Q: The target is a serine hydrolase domain-containing protein from Theileria.

Target sequence: MKLNVLFLHGLVQTPEMLSESFSNLNKSLSKILNITYLKSPYELKNFPAFCKITSEKTDEEIKELEKIVRENYYRRKGKKNTYGGTWFFTDSDGNYSPQLKNVKIIGLEESLDFVLNECKRTNCDGLLGFSQGSLISAILAKKTLNDPTLGWKAKFCILFSSPMPYATSLNTLLTSGDKIKTPSLHILGKSDVMVPNHRSLLLTECFVDPIIHYHEGGHDIPHSDDVSVYENFLSKFL

Starting binder: SFRKLRRRLGKIFTKLIRELIKIIEEEPDFSAKAIKRLRKVIDKAKKRFDRIMSSDSDDEDEVEDKALEILDILWMMLIFL

Co-folded model of the target and the binder:
């Protein structure tokens, strides 16, 4: 018997990128997991606001920086004009600023509703998430525990490089009230520059009895890892 | 504490800058003009971050917010580069 899971990708990723990143671990875990790689409802189309650093707001220099960043992004992704996904924005203009505290969260409730409906449709047992997707997974787990009328809750979470958000509203949502009782396995990269271990450890404190596992890599799903960590955790739910 | 906060922010900043420089130096497809422009952004970010970290302000939240603006842009550069 297999466990049904939804796997939520990170910022500017796609389901295909996520499945490729997980492909080696899935060779061993496919006997336990039936994975749906879910695509976020939104795409991130806006690039960094360099004017906040350069003090140059409208000139050719800013446009050239944006062009360099955009062209490199598409070249590295190997895809023609494909935008990567986001689960929400931090303003009404379609920007995402994960390090800022005083922002307005746009699109989150719609993404949570979408994931919840997909969990019901697939008879989902648990949530897997990477980076931004792991944050969404944590929020949904808390929301569904606090409101049984939603008609579904995760039996477990596996969260890769999950950040404690800087946004005050999201931080308060995660830290207020009772800790999240959903069983959780947290996977942290020792070399993670994008989400420092301190930020992920703060998120683990939002859970009851979190299991924390480190790998030697950075901000990624480890290409190879001690599969027994995942198997031992998942065996509890079979 | 305020001193612990500044140390943590400085450590994050140093790591982000180191990674950005590594990407810029190792990318074979960047033109000399692109490299120069990206390095100029990094230099300006460092000057602004240093000014924030050395400020006499006693408003811990204001200092953190200003530092996070710089870190956010560097973070987003890493996502796209």
């Amino acid at each position: 018997m297999k466990l049904n899971v939804l796997f939520l990708h990170g910022l500017v990723q796609t389901p295909e990128m996520l499945s490729e990143s997980f492909s080696n671990l899935n060779k061993s875990l496919s006997k336990i997991l039936n994975i749906t790689y879910l695509k976020s409802p939104y795409e991130l189309k806006n690039f960094p606001a360099f004017c906040k650093i350069t003090s140059e707001k409208t000139d050719e220099e800013i446009k050239e920086l944006e062009k360099i960043v955009r062209e490199n992004y598409y070249r590295r992704k190997g895809k023609k004009n494909t935008y990567g996904g986001t689960w929400f924005f931090t303003d009404s203009d379609g920007n995402y600023s994960p390090q800022l505290k005083n922002v307005k969260i746009i699109g989150l409730e719609e993404s949570l509703d979408f994931v919840l409906n997909e969990c019901k449709r697939t008879n989902c047992d648990g949530l897997l998430g990477f980076s931004q997707g792991s944050l969404i997974s944590a929020i949904l787990a808390k929301k569904t525990l606090n409101d049984p009328t939603l008609g579904w809750k995760a039996k477990f979470c596996i969260l890769f490089s999950s950040p404690m958000p800087y946004a005050t509203s999201l931080n308060t949502l995660l830290t207020s009230g009772d800790k999240i009782k959903t069983p959780s396995l947290h996977i942290l990269g020792k070399s993670d520059v994008m989400v420092p271990n301190h930020r992920s450890l703060l998120l683990t404190e939002c859970f009851v009895d979190p299991i924390i596992h480190y790998h030697e890599g950075g901000h990624d799903i480890p290409h190879s890892d001690d599969v027994s960590v995942y198997e031992n955790f998942l065996s509890k739910f079979l | 504490s305020f001193r612990k906060l500044r140390r943590r922010l400085g450590k994050i900043f140093t790591k982000l800058i180191r990674e950005l420089i590594k990407i810029i130096e190792e990318e074979p497809d960047f033109s000399a003009k692109a490299i120069k422009r990206l390095r100029k952004v990094i230099d300006k970010a460092k000057k602004r971050f240093d000014r924030i970290m050395s400020s006499d302000s006693d408003d811990e939240d204001e200092v953190e917010d200003k530092a996070l603006e710089i870190l956010d842009i560097l973070w987003m550069m890493l996502i796209f580069l």

A: Every structure and binding outcome discussed here is computed rather than measured.

Q: Is the binder's I70V replacement predicted to weaken or strengthen its association with the target?

A: Weaken it, by a lot. I70, in helix 3, has no stable target contact, and valine only grazes target I53. The contacts don't explain so large a loss. Isoleucine stays.

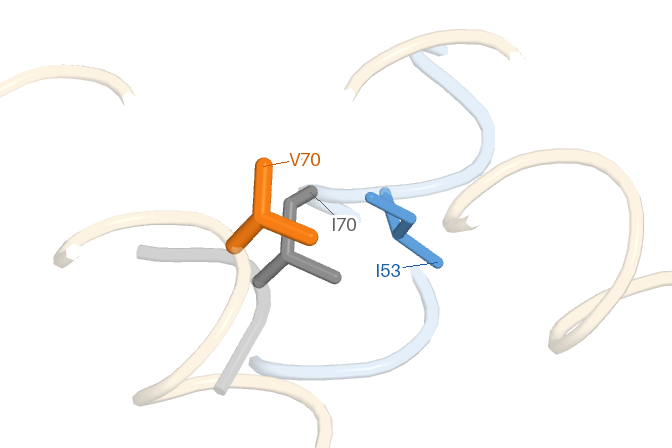
I70V near target I53, with the old side chain gray, the new one orange and target residues blue. Here and below, any dashes link polar atoms that lie close in one sampled model; the discussion ignores those that don't recur across predictions.

Q: Pick the word for the E27R/I73V variant's predicted binding: stronger or weaker?

A: Much weaker, so neither is kept. Loop residue E27 brushes target N72 and R75, while I73 in helix 3 rests against target K52 and I53. The variant cannot be placed reliably. Arginine may repel R75, or the smaller valine may leave a gap, but their effects can't be separated.

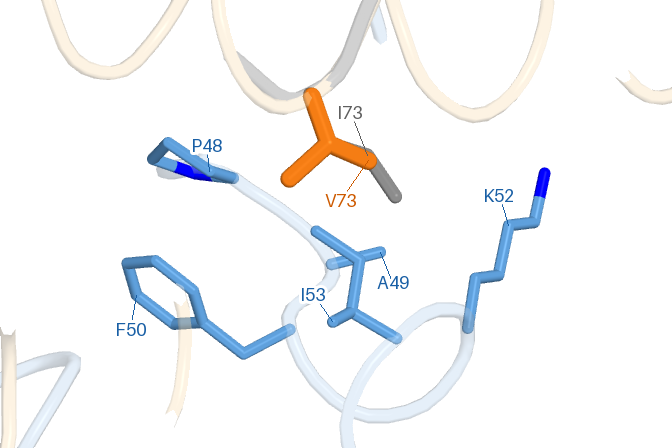
I73V overlaid on the earlier pose, with target P48, F50, K52 and I53.

Q: Should F30M make this binder stickier?

A: No, far less sticky in the prediction, with no dependable binding position. F30 reaches from a loop to target I68 and N72. Flexible methionine probably cannot stand in for that flat, rigid ring, so F30 remains.

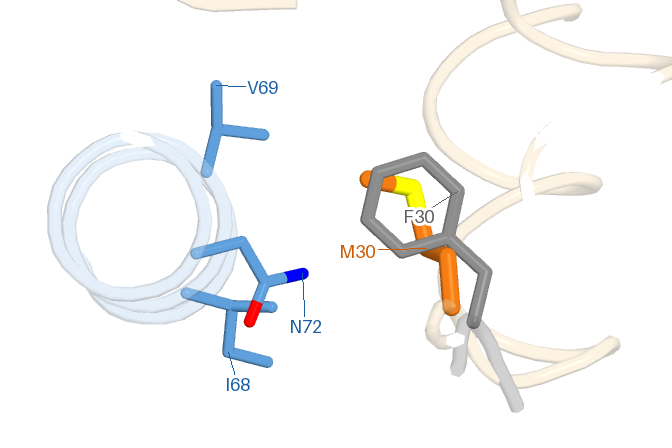
F30M beside target I68, V69 and N72.

Q: Which direction does the computed affinity move with E64Q?

A: Sharply downward. E64 in helix 3 forms a salt bridge with target K101. Glutamine is similar in size but neutral, and the variant has no convincing placement, which suggests the charge matters. Glutamate stays.

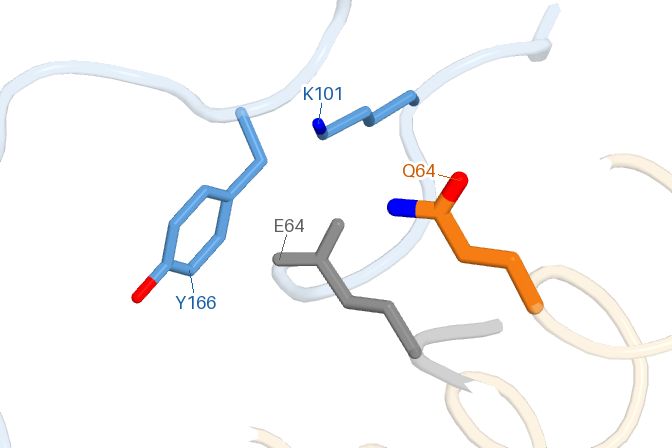
E64Q with target K101 and Y166.

Q: Does L68F/M76Y weaken or strengthen the modelled association?

A: Weakens it greatly, and both are dropped. In helix 3, L68 lies against target Q99, K101 and Y166, and M76 against target L11, P48 and P98. How the variant would sit is uncertain. Either new ring might be too bulky for its site.

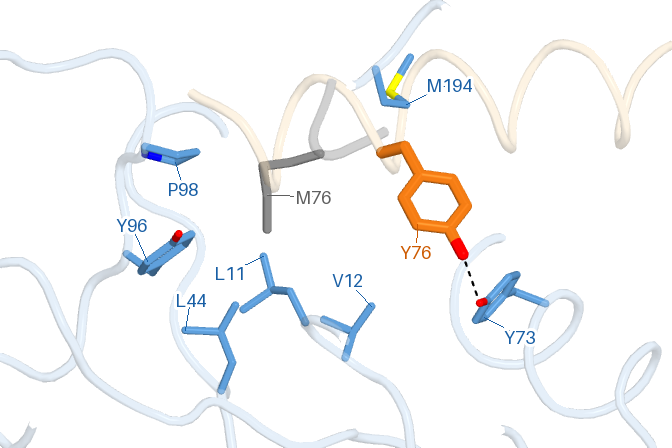
M76Y among target L11, V12, Y96, P98 and M194.

Q: Stronger or weaker: which describes the expected binding with L68R?

A: Stronger, and this becomes the working design. Arginine keeps leucine's contacts with target Q99, K101 and Y166 and adds a hydrogen bond to the Q99 backbone. Its long stem and polar tip apparently outweigh the like charge of K101 nearby. Elsewhere, binder F30 and L38 gain packing against target V69, while binder R8 loses target H198.

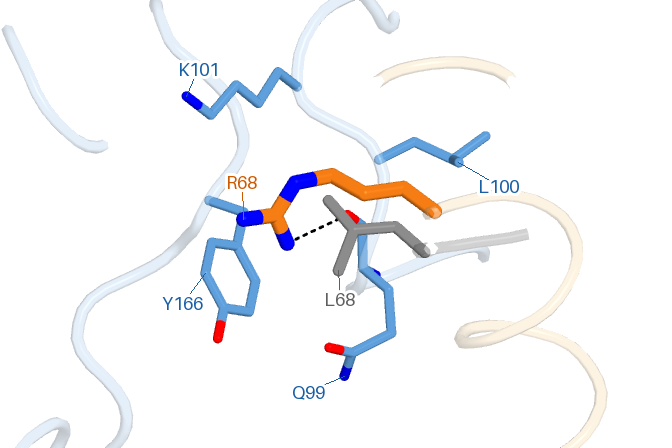
L68R beside target Q99, L100, K101 and Y166.

Q: Is R48F/L71V predicted to make the working design stickier?

A: No, much less sticky, so both are discarded. R48 in helix 2 hydrogen-bonds to the backbone of target K52 and I53, whereas L71 in helix 3 hardly reaches target Q99. The variant has no trustworthy pose. Phenylalanine's side chain cannot make those bonds, a plausible cause, though L71V may contribute.

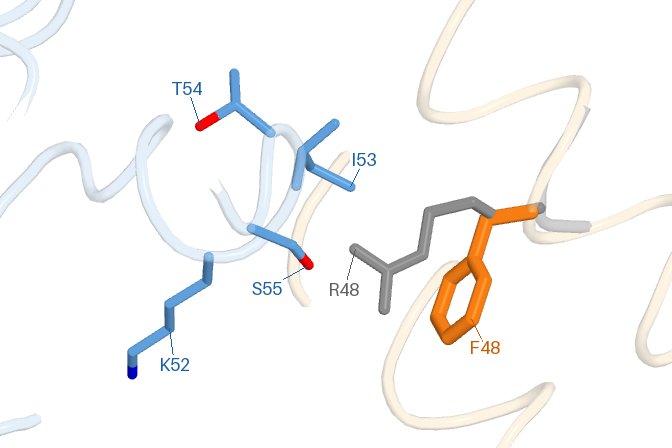
R48F overlaid on the earlier pose, with target K52, I53, T54 and S55.

Q: Where does the predicted affinity go with E27D/R68F?

A: Far downward. The shorter acid at loop position 27 switches its salt bridge from target R76 to R75. F68 touches target Q99 and Y166 but loses the backbone hydrogen bond and the K101 contact, and the binder shifts. Either replacement could be responsible, and neither is kept.

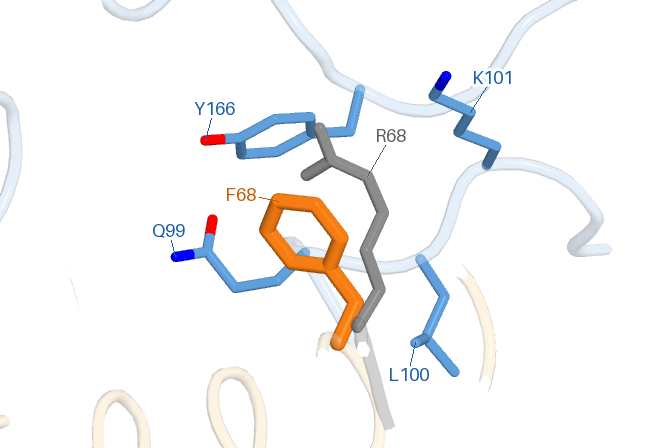
R68F with target Q99, L100, K101 and Y166.

Q: Would K44H weaken or strengthen the association?

A: Neither, by prediction. K44 in helix 2 touches target T54 and forms a salt bridge with target E56. Histidine keeps only the T54 contact, so that bridge seems dispensable. The working design retains lysine.

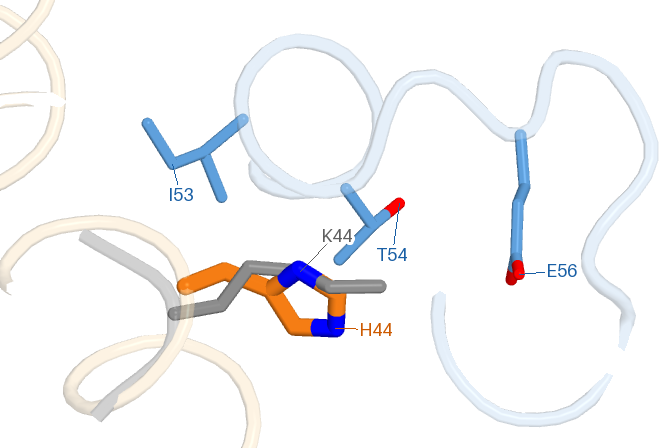
K44H near target I53, T54 and E56.

Q: Is computed binding stronger or weaker with R68L/L78F?

A: Much weaker, so the pair is dropped. Back at 68, leucine touches target K101 and Y166 but gives up target Q99 and its hydrogen bond. F78 in helix 3 adds target V193 to leucine's contact with target M194. Undoing the helpful arginine probably costs something, but the ring may hurt too.

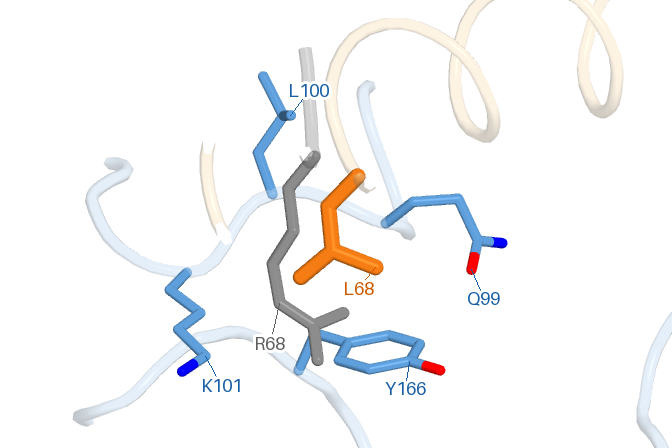
R68L beside target Q99, L100, K101 and Y166.

Q: Does K15A/R37F make the modelled binder stickier?

A: No, about equally sticky. Alanine in helix 1 loses most of K15's contact with target V193. In helix 2, F37 keeps target L65 but loses arginine's packing and salt bridge with target E61. Those contacts may be expendable, or offset by gains such as binder M76 meeting target P48. Neither replacement is carried forward.

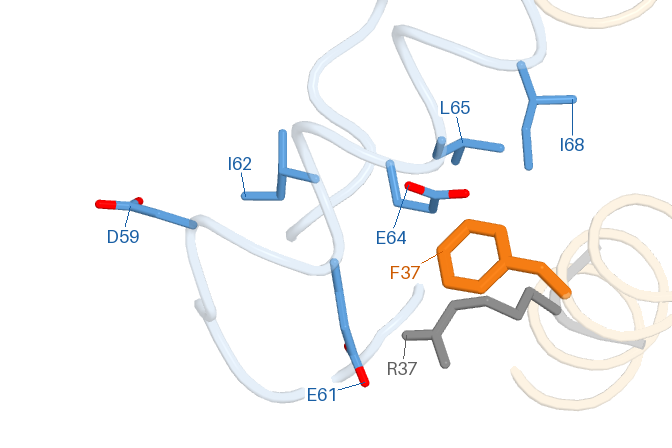
R37F near target E61, E64, L65 and I68.

Q: Which way does the expected affinity move with E64D/I70L?

A: Downward. Aspartate keeps the salt bridge to target K101 but loses glutamate's packing there, while L70 touches target I53 as I70 now does. Binder R48 also loses its hydrogen bond to I53. Side-chain length or shape seems to matter, though at which position is unclear. Both are set aside.

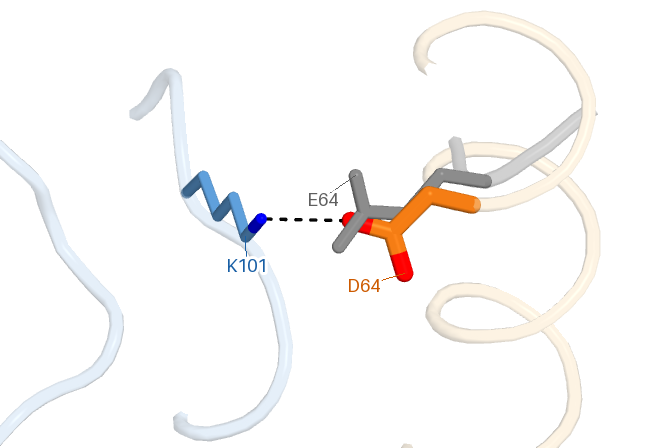
E64D beside target K101.

Q: Does R37F/I79L weaken or strengthen the predicted association?

A: Neither appreciably. F37 has no lasting contact where arginine met target E61 and L65. Near the end of helix 3, L79 keeps target M194 and trades target F47 for L11 and V12, apparently one greasy contact for another. The working design is unchanged.

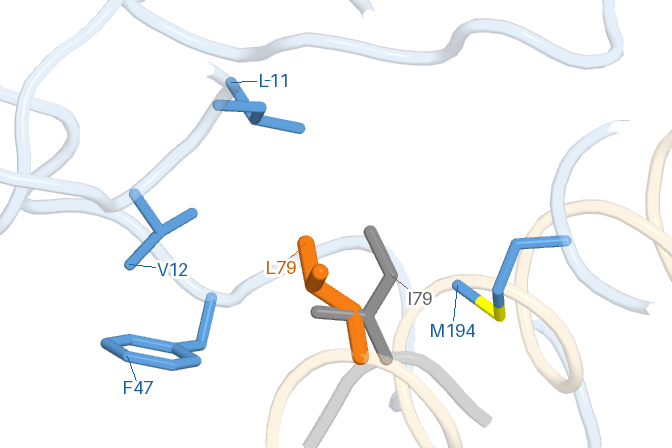
I79L among target L11, V12, F47 and M194.

Q: Pick the word for modelled binding with W75D/F80L: stronger or weaker?

A: Far weaker, and neither is kept. In helix 3, W75 nestles among target L11, P98, Q99 and M194 and hydrogen-bonds to the M194 backbone. Aspartate offers only a hydrogen bond to Q99. L80 keeps target F47, V69 and Y73 but loses phenylalanine's reach to V12, P48 and R70. A small charged group in tryptophan's largely nonpolar site is the likelier problem, although no variant isolates it.

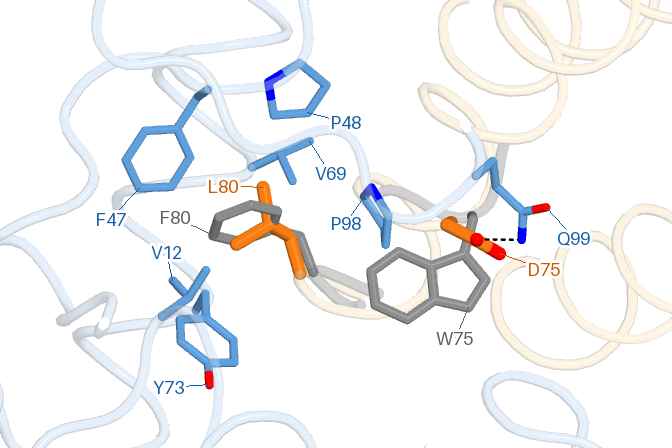
W75D/F80L with target V12, F47, V69, Y73, P98 and Q99.

Q: Is I79L/F80G expected to make the binder stickier?

A: Yes, stickier, and both join the working design. L79 keeps target F47 and M194 and adds V12. G80 loses all the ring's packing but retains the backbone hydrogen bond to target R76. The contacts don't readily explain the gain; perhaps removing the ring lets the helix end settle. I79L brought no gain alongside R37F, but F80G never appears alone, so the credit belongs to the pair.

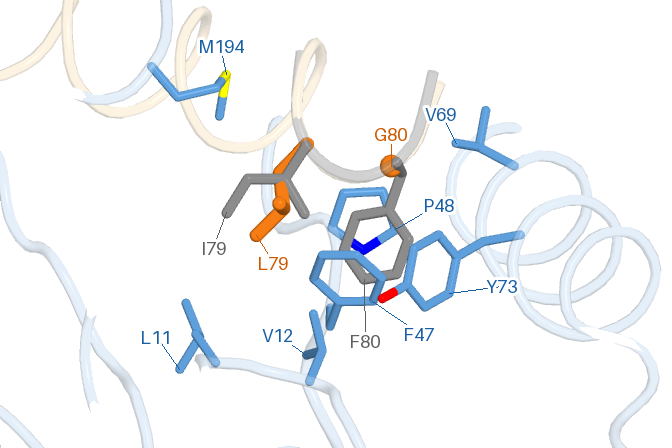
I79L/F80G with target V12, F47, V69, Y73 and M194.

Q: Which design comes out best overall?

A: The one carrying L68R/I79L/F80G, predicted to bind far better than the start, with a confidently modelled interface.

Final binder: SFRKLRRRLGKIFTKLIRELIKIIEEEPDFSAKAIKRLRKVIDKAKKRFDRIMSSDSDDEDEVEDKAREILDILWMMLLGL

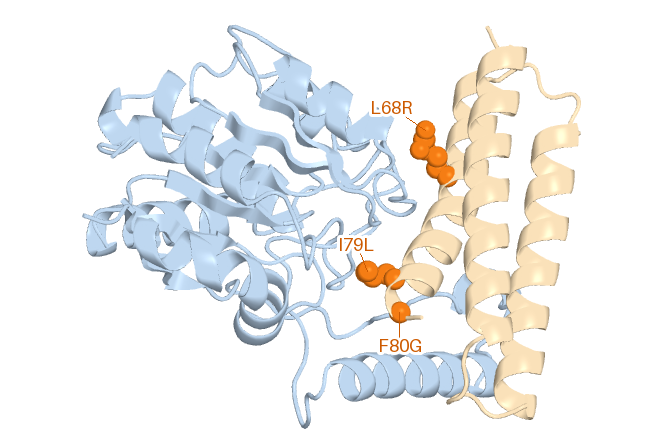
The final complex, with the target pale blue, the binder pale orange and L68R/I79L/F80G as orange spheres.

Q: What does this target want from a binder?

A: The predictions favor an interface carried mainly by helix 3. Its polar residues meet a target loop: glutamate at 64 pairs with target K101, arginine at 68 bonds to the target's Q99 backbone, and aspartate at 72, never varied, bonds to target S97 and Q99. Binder I73, W75, M76, L78 and L79 supply nonpolar packing, with glycine at 80 favored alongside L79. Outside that helix, the predictions favor phenylalanine at 30 and, less certainly, arginine at 48 for the target's I53 backbone.

Binder positions 15, 37 and 44 appear tolerant of the replacements tried. The clearest things to avoid are neutralizing E64, shortening I70 to valine and swapping F30 for methionine. Paired variants also caution against aspartate at 75, valine at 73 and new aromatic rings at 48, 68, 76 or 78.